User: The target is an acylphosphatase from Desulfuromonadales: MSCFAHQYADEDYLRVLLTIRGQVQGVSFRKQALKRALELNVSGWIKNLDDGSVQGCLEGAAPDVEELLQWCSLGPEPARVQSIESEFHDYAGEFDGFYIIYPD

The starting design is a 77-residue minibinder: QRYERAVAGFSPEARRQVEEVLRQTFGPALAPMRMVASSNVAFLKFLLHIVDRPGEPRFEPLRETIRRNLAEAKARR

A model of the two together, with the target as the first chain:
Amino acid sequence: MSCFAHQYADEDYLRVLLTIRGQVQGVSFRKQALKRALELNVSGWIKNLDDGSVQGCLEGAAPDVEELLQWCSLGPEPARVQSIESEFHDYAGEFDGFYIIYPD
Amino acid sequence: QRYERAVAGFSPEARRQVEEVLRQTFGPALAPMRMVASSNVAFLKFLLHIVDRPGEPRFEPLRETIRRNLAEAKARR
Repeated sequence: MSCFAHQYADEDYLRVLLTIRGQVQGVSFRKQALKRALELNVSGWIKNLDDGSVQGCLEGAAPDVEELLQWCSLGPEPARVQSIESEFHDYAGEFDGFYIIYPD
Repeated sequence: QRYERAVAGFSPEARRQVEEVLRQTFGPALAPMRMVASSNVAFLKFLLHIVDRPGEPRFEPLRETIRRNLAEAKARR
């Protein structure tokens, strides 16, 4: 079931670019983040970086983005999140869904 | 860059309350988390939501401070 239409006014929307470090690759982090993002009506992307970190871009209403960010701070059960950098940006409306970006 | 710029106009007590609210929201996960306010508007929107959930009367002056600063930041755009 797709998420319902947004209940919040556009002025409550924001973007967060995040970098997650730790034991975060090979633990289904991206797959579980995709599932959570769709449940929370958050758009954007998530990908593995060559240095072992996970990078993501979250766009949505502040409450939904906060909840996904809180989940990312813990990650799926096998994960060991050691640090997160979260950079707050204005909403751009750039994405129509949430996607995993795979390496070339 | 940190979020200090976004809250530079806050009183010392309001800044302490920001730290308290973030700790209540994220718990132990806050320690490894670094927040950067590349947009003051975006960070203040986020902060207003956090302070409003769940509402505590003692944070009402902080909520008003955030609302005022958010309106000012939007006006500067």

How does it sit?

Model: Every structure and outcome here is a computed estimate, not a measurement. Binder residues 32 to 39 run alongside a target strand, making backbone hydrogen bonds with its Ile84, Ser86 and Phe88. Binder Met35, Ala42, Phe43 and Phe46 gather around target Phe88, while binder Phe26 and His49 lean on a target helix. Binder Arg77 forms a salt bridge with target Asp90.

User: Binder Val36 touches target Glu85 and Glu87; binder His49 touches target Ala62, Pro63 and Glu66. With Val36Leu and His49Phe, is predicted binding stronger or weaker?

Model: Weaker, so the starting design remains the current lead. Leucine keeps valine's contacts, while phenylalanine loses target Glu66. Extra hydrophobic bulk may suit these acidic surroundings poorly, though neither mutation is isolated.

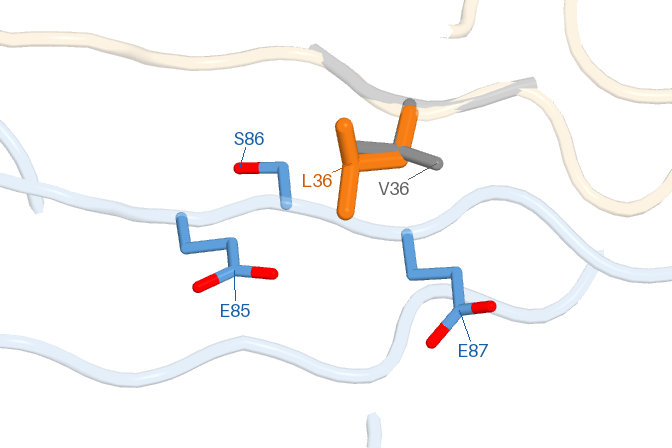
Val36Leu, with the old side chain gray, the new one orange, and target Glu85, Ser86 and Glu87 blue. Each close-up shows one of several predicted models, with close polar atoms joined by dashes; the discussion ignores those that don't recur across predictions.

User: Binder Met35 rests against target Phe88. Would Met35Phe, with Val36Ser next door, hold the target more firmly?

Model: Yes, the predicted hold is firmer, and this candidate becomes the current lead. Phe35 meets target Ser86 and Phe88; Ser36 gives up valine's packing but keeps the backbone bonds. Aromatic packing could help, as could a polar residue beside the glutamates.

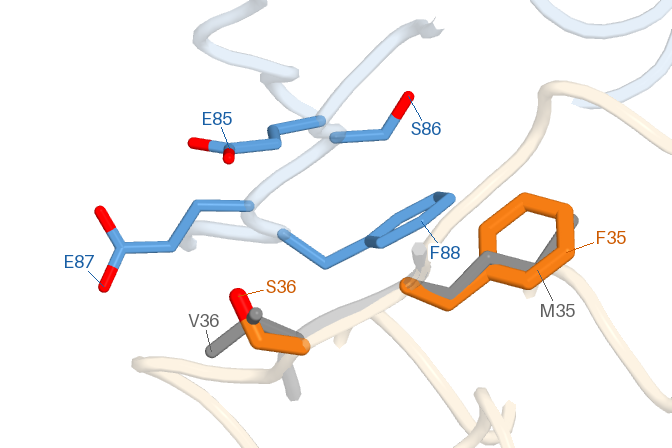
Met35Phe and Val36Ser with target Glu85, Ser86, Glu87 and Phe88.

User: Binder Ala42 touches target Phe88 and His89. Would Ala42Val, plus Phe35Trp at that new aromatic contact, leave the design worse at binding the target, or better?

Model: Much worse, as modelled. Trp35 reaches target Leu69 and Val42 reaches target Asp90, but binder Ser39 loses its backbone bond to target Phe88. The added bulk may displace the binder's loop.

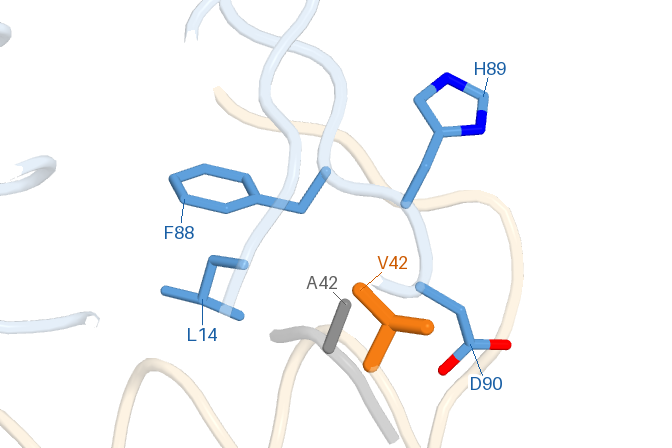
Ala42Val with target Leu14, Phe88, His89 and Asp90.

User: Binder Ser38 hydrogen-bonds to target His89, and binder Arg53 pairs with target Glu66. Stronger or weaker with Ser38Val and Arg53Asn?

Model: Neither; predicted binding is about equal, and the lead stays. Val38 retains the packing and the backbone bond to target Phe88. The His89 hydrogen bond and the salt bridge disappear, suggesting neither is essential.

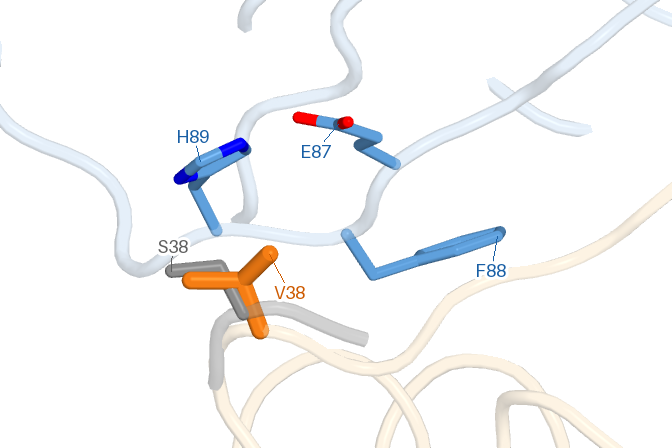
Ser38Val with target Glu87, Phe88 and His89.

User: Binder Ser36 holds target Ser86 and Phe88 through its backbone. Would Ser36Gln, with Arg53Leu at that same salt bridge, tighten the hold?

Model: No, the expected hold is about as before. Gln36 adds contact with target Glu87, and Leu53 only grazes target Glu66. The unchanged backbone bonds seem to be position 36's main contribution.

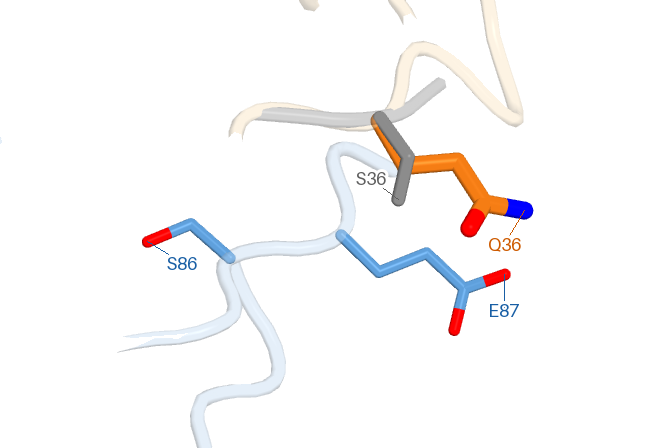
Ser36Gln beside target Ser86 and Glu87.

User: Binder Met33 brushes target Leu69, Gln70, Ser73 and Ile84; binder Lys45 bonds to target Tyr13's backbone. Would Met33Phe and Lys45Arg help or hurt?

Model: Neither, by the prediction. Phe33 settles against target Leu69, Ser73 and Ile84, and Arg45 bonds to target Glu11's backbone instead. Arginine plausibly stands in for lysine, but the extra packing brings no evident gain.

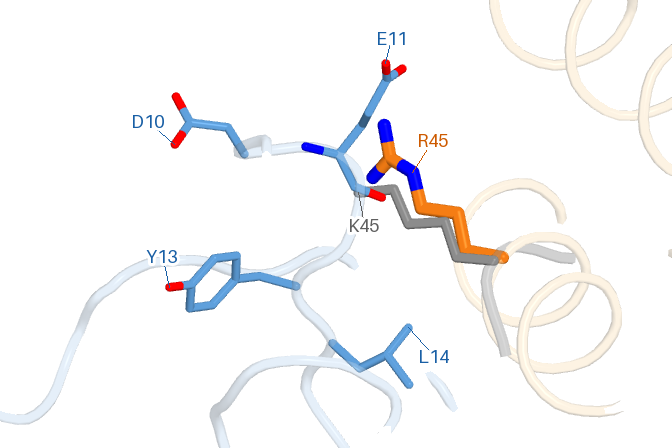
Lys45Arg with target Asp10, Glu11, Tyr13 and Leu14.

User: Binder Ser39 bonds to target Phe88's backbone and to Asp90, and touches His89. With Ser39Lys, plus Ser36Asn in the paired strand, is binding stronger or weaker?

Model: Far weaker in the model. Asn36 keeps its backbone bonds, but Lys39 scarcely reaches target Phe88, and binder Ser38 loses its backbone bond too. A long side chain probably fits poorly where serine secures the loop.

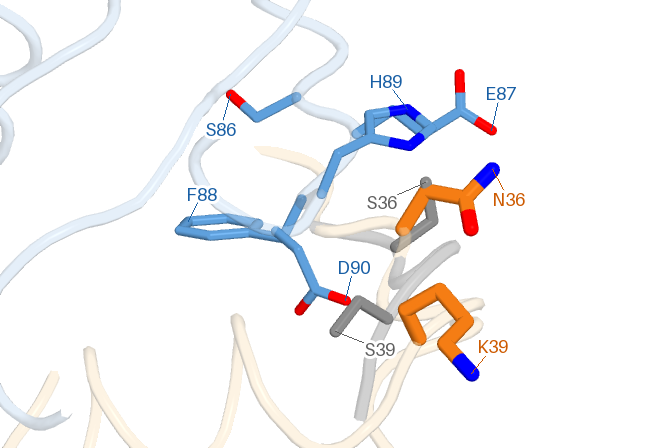
Ser36Asn and Ser39Lys along target Ser86 through Asp90.

User: Binder Phe43 lies against target Phe88, while binder Lys74 has no consistent target partner. Would Phe43Tyr and Lys74Ile grip more firmly?

Model: No, the computed grip is looser. Tyr43 still meets target Phe88 and Ile74 stays unengaged, but binder Ser39 loses its backbone bond. Accommodating the added hydroxyl might shift the loop, though an indirect effect of Ile74 is possible.

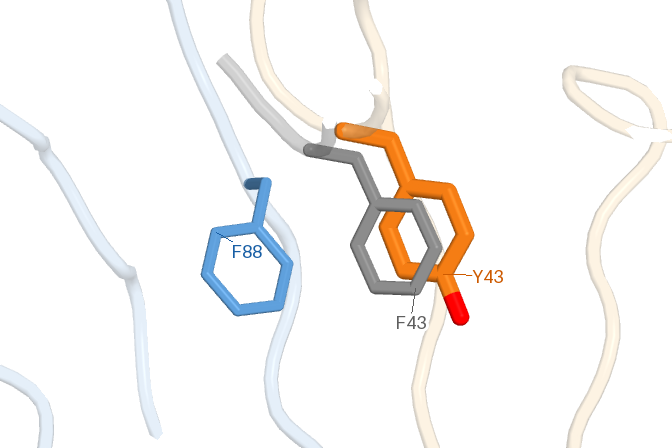
Phe43Tyr beside target Phe88.

User: Binder Ser39 and Phe43 both contact target Phe88. Would Ser39His and Phe43Leu give a better binder or a worse one?

Model: Predicted binding is much worse. Leu43 still touches target Phe88, but His39 loses serine's bonds to target Phe88 and Asp90. Together with the lysine candidate, this suggests position 39 needs to stay small.

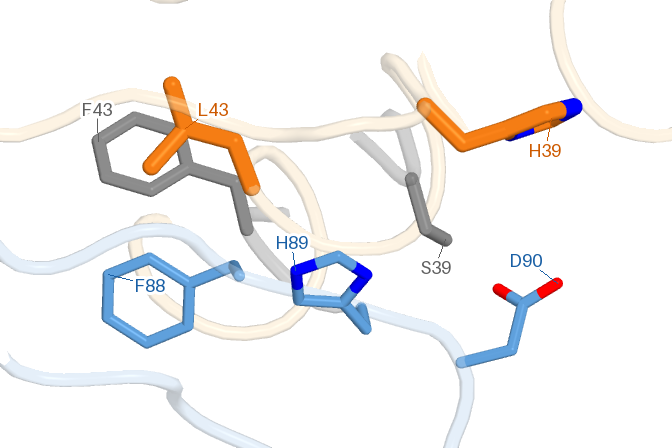
Ser39His and Phe43Leu with target Phe88, His89 and Asp90.

User: Binder Ala29 just brushes target Ser73, as binder Ala37 does target Phe88. Stronger or weaker with Ala29Leu and Ala37Pro?

Model: Much weaker, as computed. Leu29 reaches target Leu74, and Pro37 remains marginal, so the contacts don't explain the drop. Proline restricts the backbone and lacks an amide hydrogen, which could strain the binder's strand.

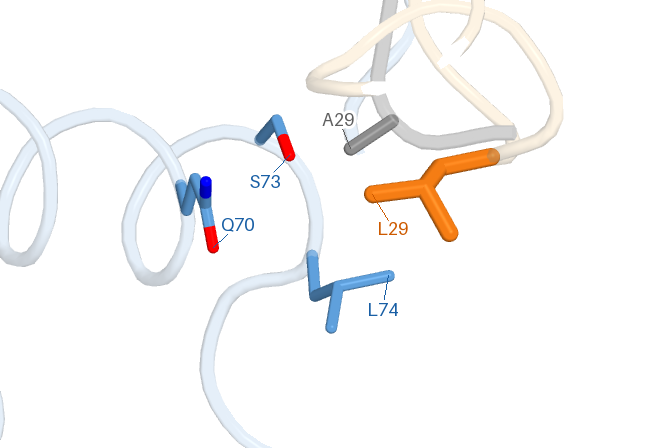
Ala29Leu with target Gln70, Ser73 and Leu74.

User: Binder Pro32 makes a backbone bond with target Ile84; binder Ser38 contacts target Glu87, Phe88 and His89. Would Pro32Ile and Ser38Arg hold on more firmly?

Model: Yes, in the prediction, and both mutations join the current lead. Ile32 keeps the backbone bond and adds packing against target Val81 and Gln82. Arg38 keeps serine's packing and backbone bond, though not its His89 hydrogen bond. Added buried surface or positive charge near target Glu87 could be responsible.

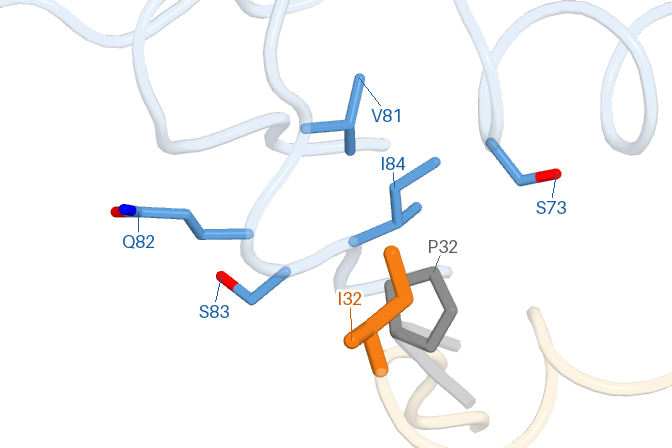
Pro32Ile with target Ser73 and Val81 through Ile84.

User: Binder Ile50 skims target Glu66, and binder Asp52 makes no lasting target contact. Better or worse with Ile50Leu and Asp52Arg?

Model: Neither, as modelled, so the lead is unchanged. Leu50 rests on target Glu66 and Arg52 pairs with target Asp12, but binder Lys45 loses its bond to target Tyr13. Gains and losses may cancel.

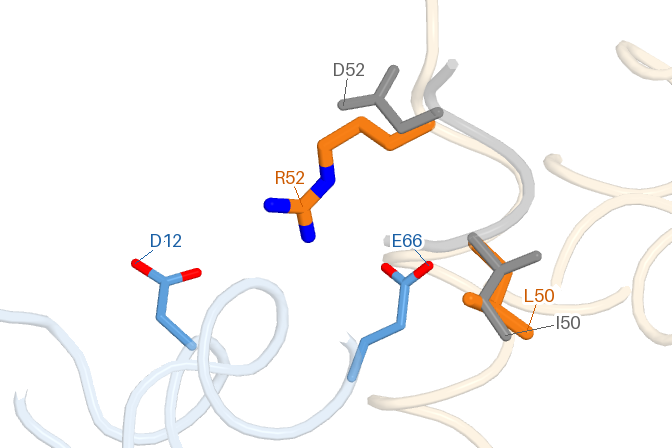
Ile50Leu and Asp52Arg with target Asp12 and Glu66.

User: Binder Ala29 still grazes target Ser73, and binder Arg68 has no stable target partner. Is Ala29Leu with Arg68Glu stronger or weaker?

Model: About equal in predicted strength. Leu29 touches target Ser73 and Leu74, while Glu68 stays unengaged. Leucine looks tolerable, which points toward proline in the earlier Ala29Leu candidate, although the lead has since changed.

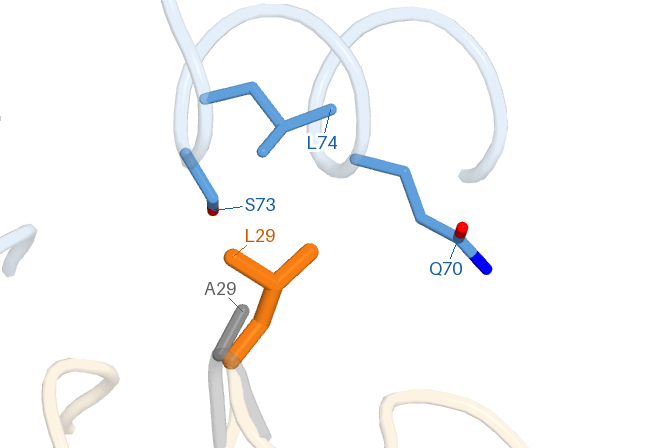
Ala29Leu near target Gln70, Ser73 and Leu74.

User: Binder Phe26 leans on target Gln70; binder Lys45 bonds to the backbone of target Glu11 and Tyr13. Would Phe26Ala and Lys45Gly give a firmer hold?

Model: No, a far looser one is expected. Ala26 loses the contact, and Gly45 hardly reaches target Glu11. Both losses may matter, and glycine could also destabilize the binder's helix.

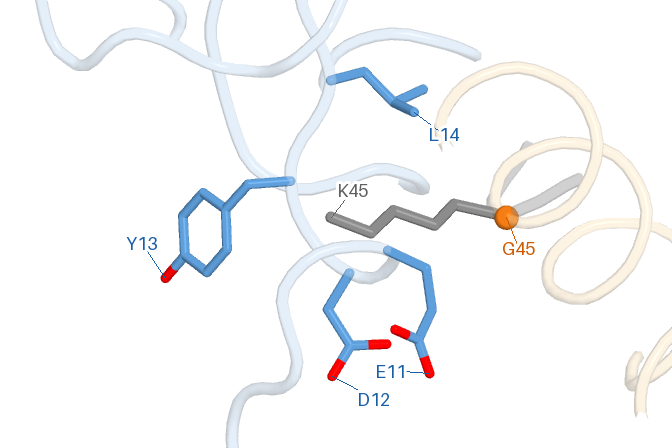
Lys45Gly with target Glu11 through Leu14.

User: Binder Phe46 touches target Glu66 and Phe88, and binder Ala37 skims the latter. Would Ala37Ile and Phe46Trp improve or worsen binding?

Model: Worsen it, the model suggests. Ile37 gains nothing; Trp46 adds target Leu69, but binder Met33 and Lys45 lose packing against target Ser73 and Glu11, respectively. The larger residues may nudge their neighbors aside.

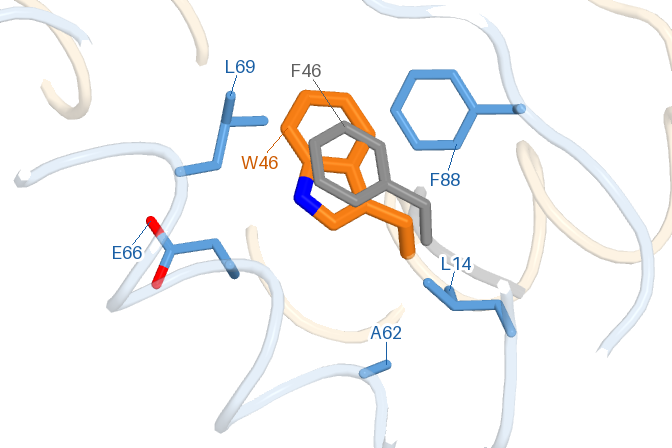
Phe46Trp with target Leu14, Ala62, Glu66, Leu69 and Phe88.

User: Binder His49 still sits on target Ala62, Pro63 and Glu66, and binder Arg77 pairs with target Asp90. Stronger or weaker with His49Lys and Arg77Asn?

Model: The prediction is weaker. Lys49 trades target Glu66 for a salt bridge with target Asp12, while Asn77 lets go of Asp90. The new charge pair may not repay the lost one.

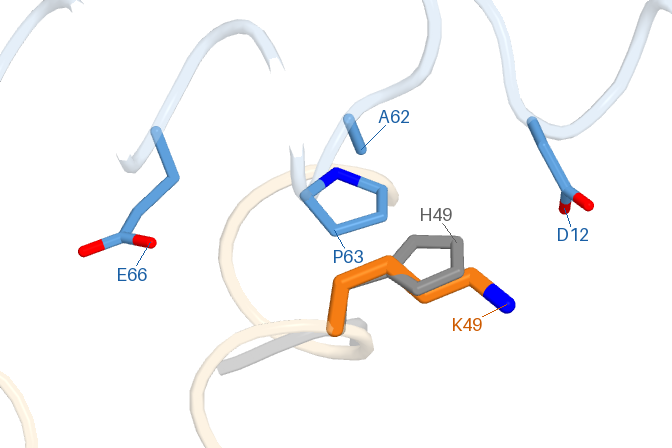
His49Lys with target Asp12, Ala62, Pro63 and Glu66.

User: Would Phe26Gln and Arg77Ile, replacing the partners of target Gln70 and Asp90, bind more firmly?

Model: No, less firmly in the model. Gln26 hydrogen-bonds to target Glu66 and Gln70, but binder Thr25 loses its bond to Gln70, and Ile77 finds no steady partner. The lost Asp90 salt bridge is again a suspect, alongside the missing ring.

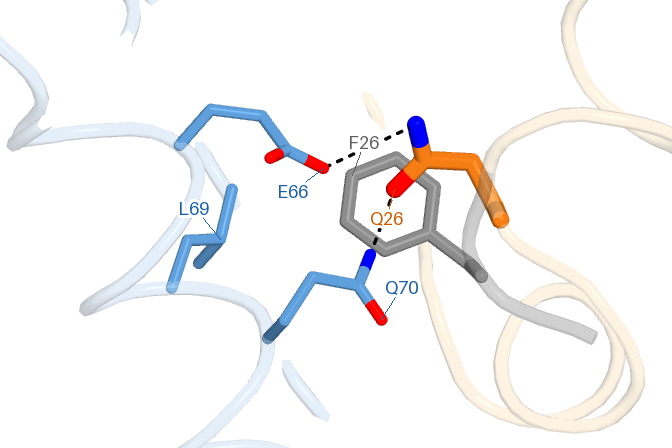
Phe26Gln with target Glu66, Leu69 and Gln70.

User: In the current lead, binder Lys74 pairs with target Glu11. Would Lys74Glu, with His49Ser at the contact with target Ala62, Pro63 and Glu66, be better or worse?

Model: Neither; computed binding is similar, and the lead stays. Ser49 keeps target Ala62 and Pro63, and the Glu11 salt bridge goes, apparently at little cost. Serine also loses target Glu66, so that loss alone seems not to explain the other position 49 candidates.

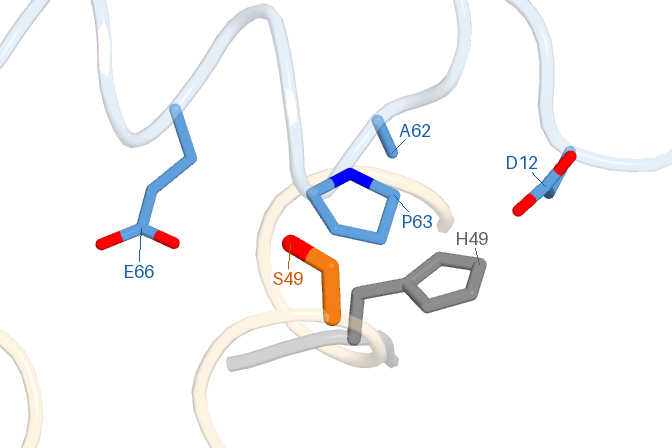
His49Ser with target Asp12, Ala62, Pro63 and Glu66.

User: Which design comes out best?

Model: The best predicted binder carries Pro32Ile, Met35Phe, Val36Ser and Ser38Arg, and its interface is modelled with confidence: QRYERAVAGFSPEARRQVEEVLRQTFGPALAIMRFSARSNVAFLKFLLHIVDRPGEPRFEPLRETIRRNLAEAKARR

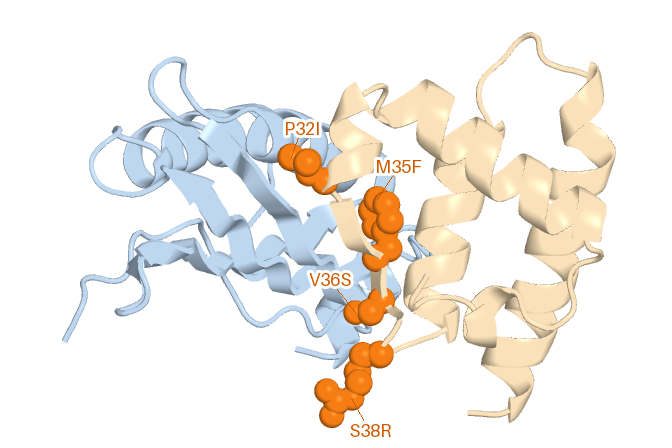
The final complex, with the target pale blue, the binder pale orange, and side chains that differ from the start as orange spheres.

User: What does this target want from a binder?

Model: The predictions favor a binder strand paired with the backbone of target Ile84, Ser86 and Phe88, with binder phenylalanines 35, 43 and 46 around Phe88. Along that stretch they favor hydrophobic isoleucine at binder position 32, a polar residue such as serine or glutamine at 36, and arginine at the fairly tolerant 38. Binder Ser39 appears especially important, being small and able to hydrogen-bond to target Asp90.

At the edges, they favor aromatic binder Phe26 against the target helix, a long basic residue at binder position 45 to reach the target backbone, and binder Arg77 opposite target Asp90. The salt bridges from binder positions 53 and 74 look dispensable.

Because the mutations come in pairs, these individual preferences are inferences. With that caution, the predictions argue against large residues at binder position 39, proline at 37, stripping the side chains from 26 and 45, and crowding target Phe88 with tryptophan or other added bulk, even when that creates new contacts.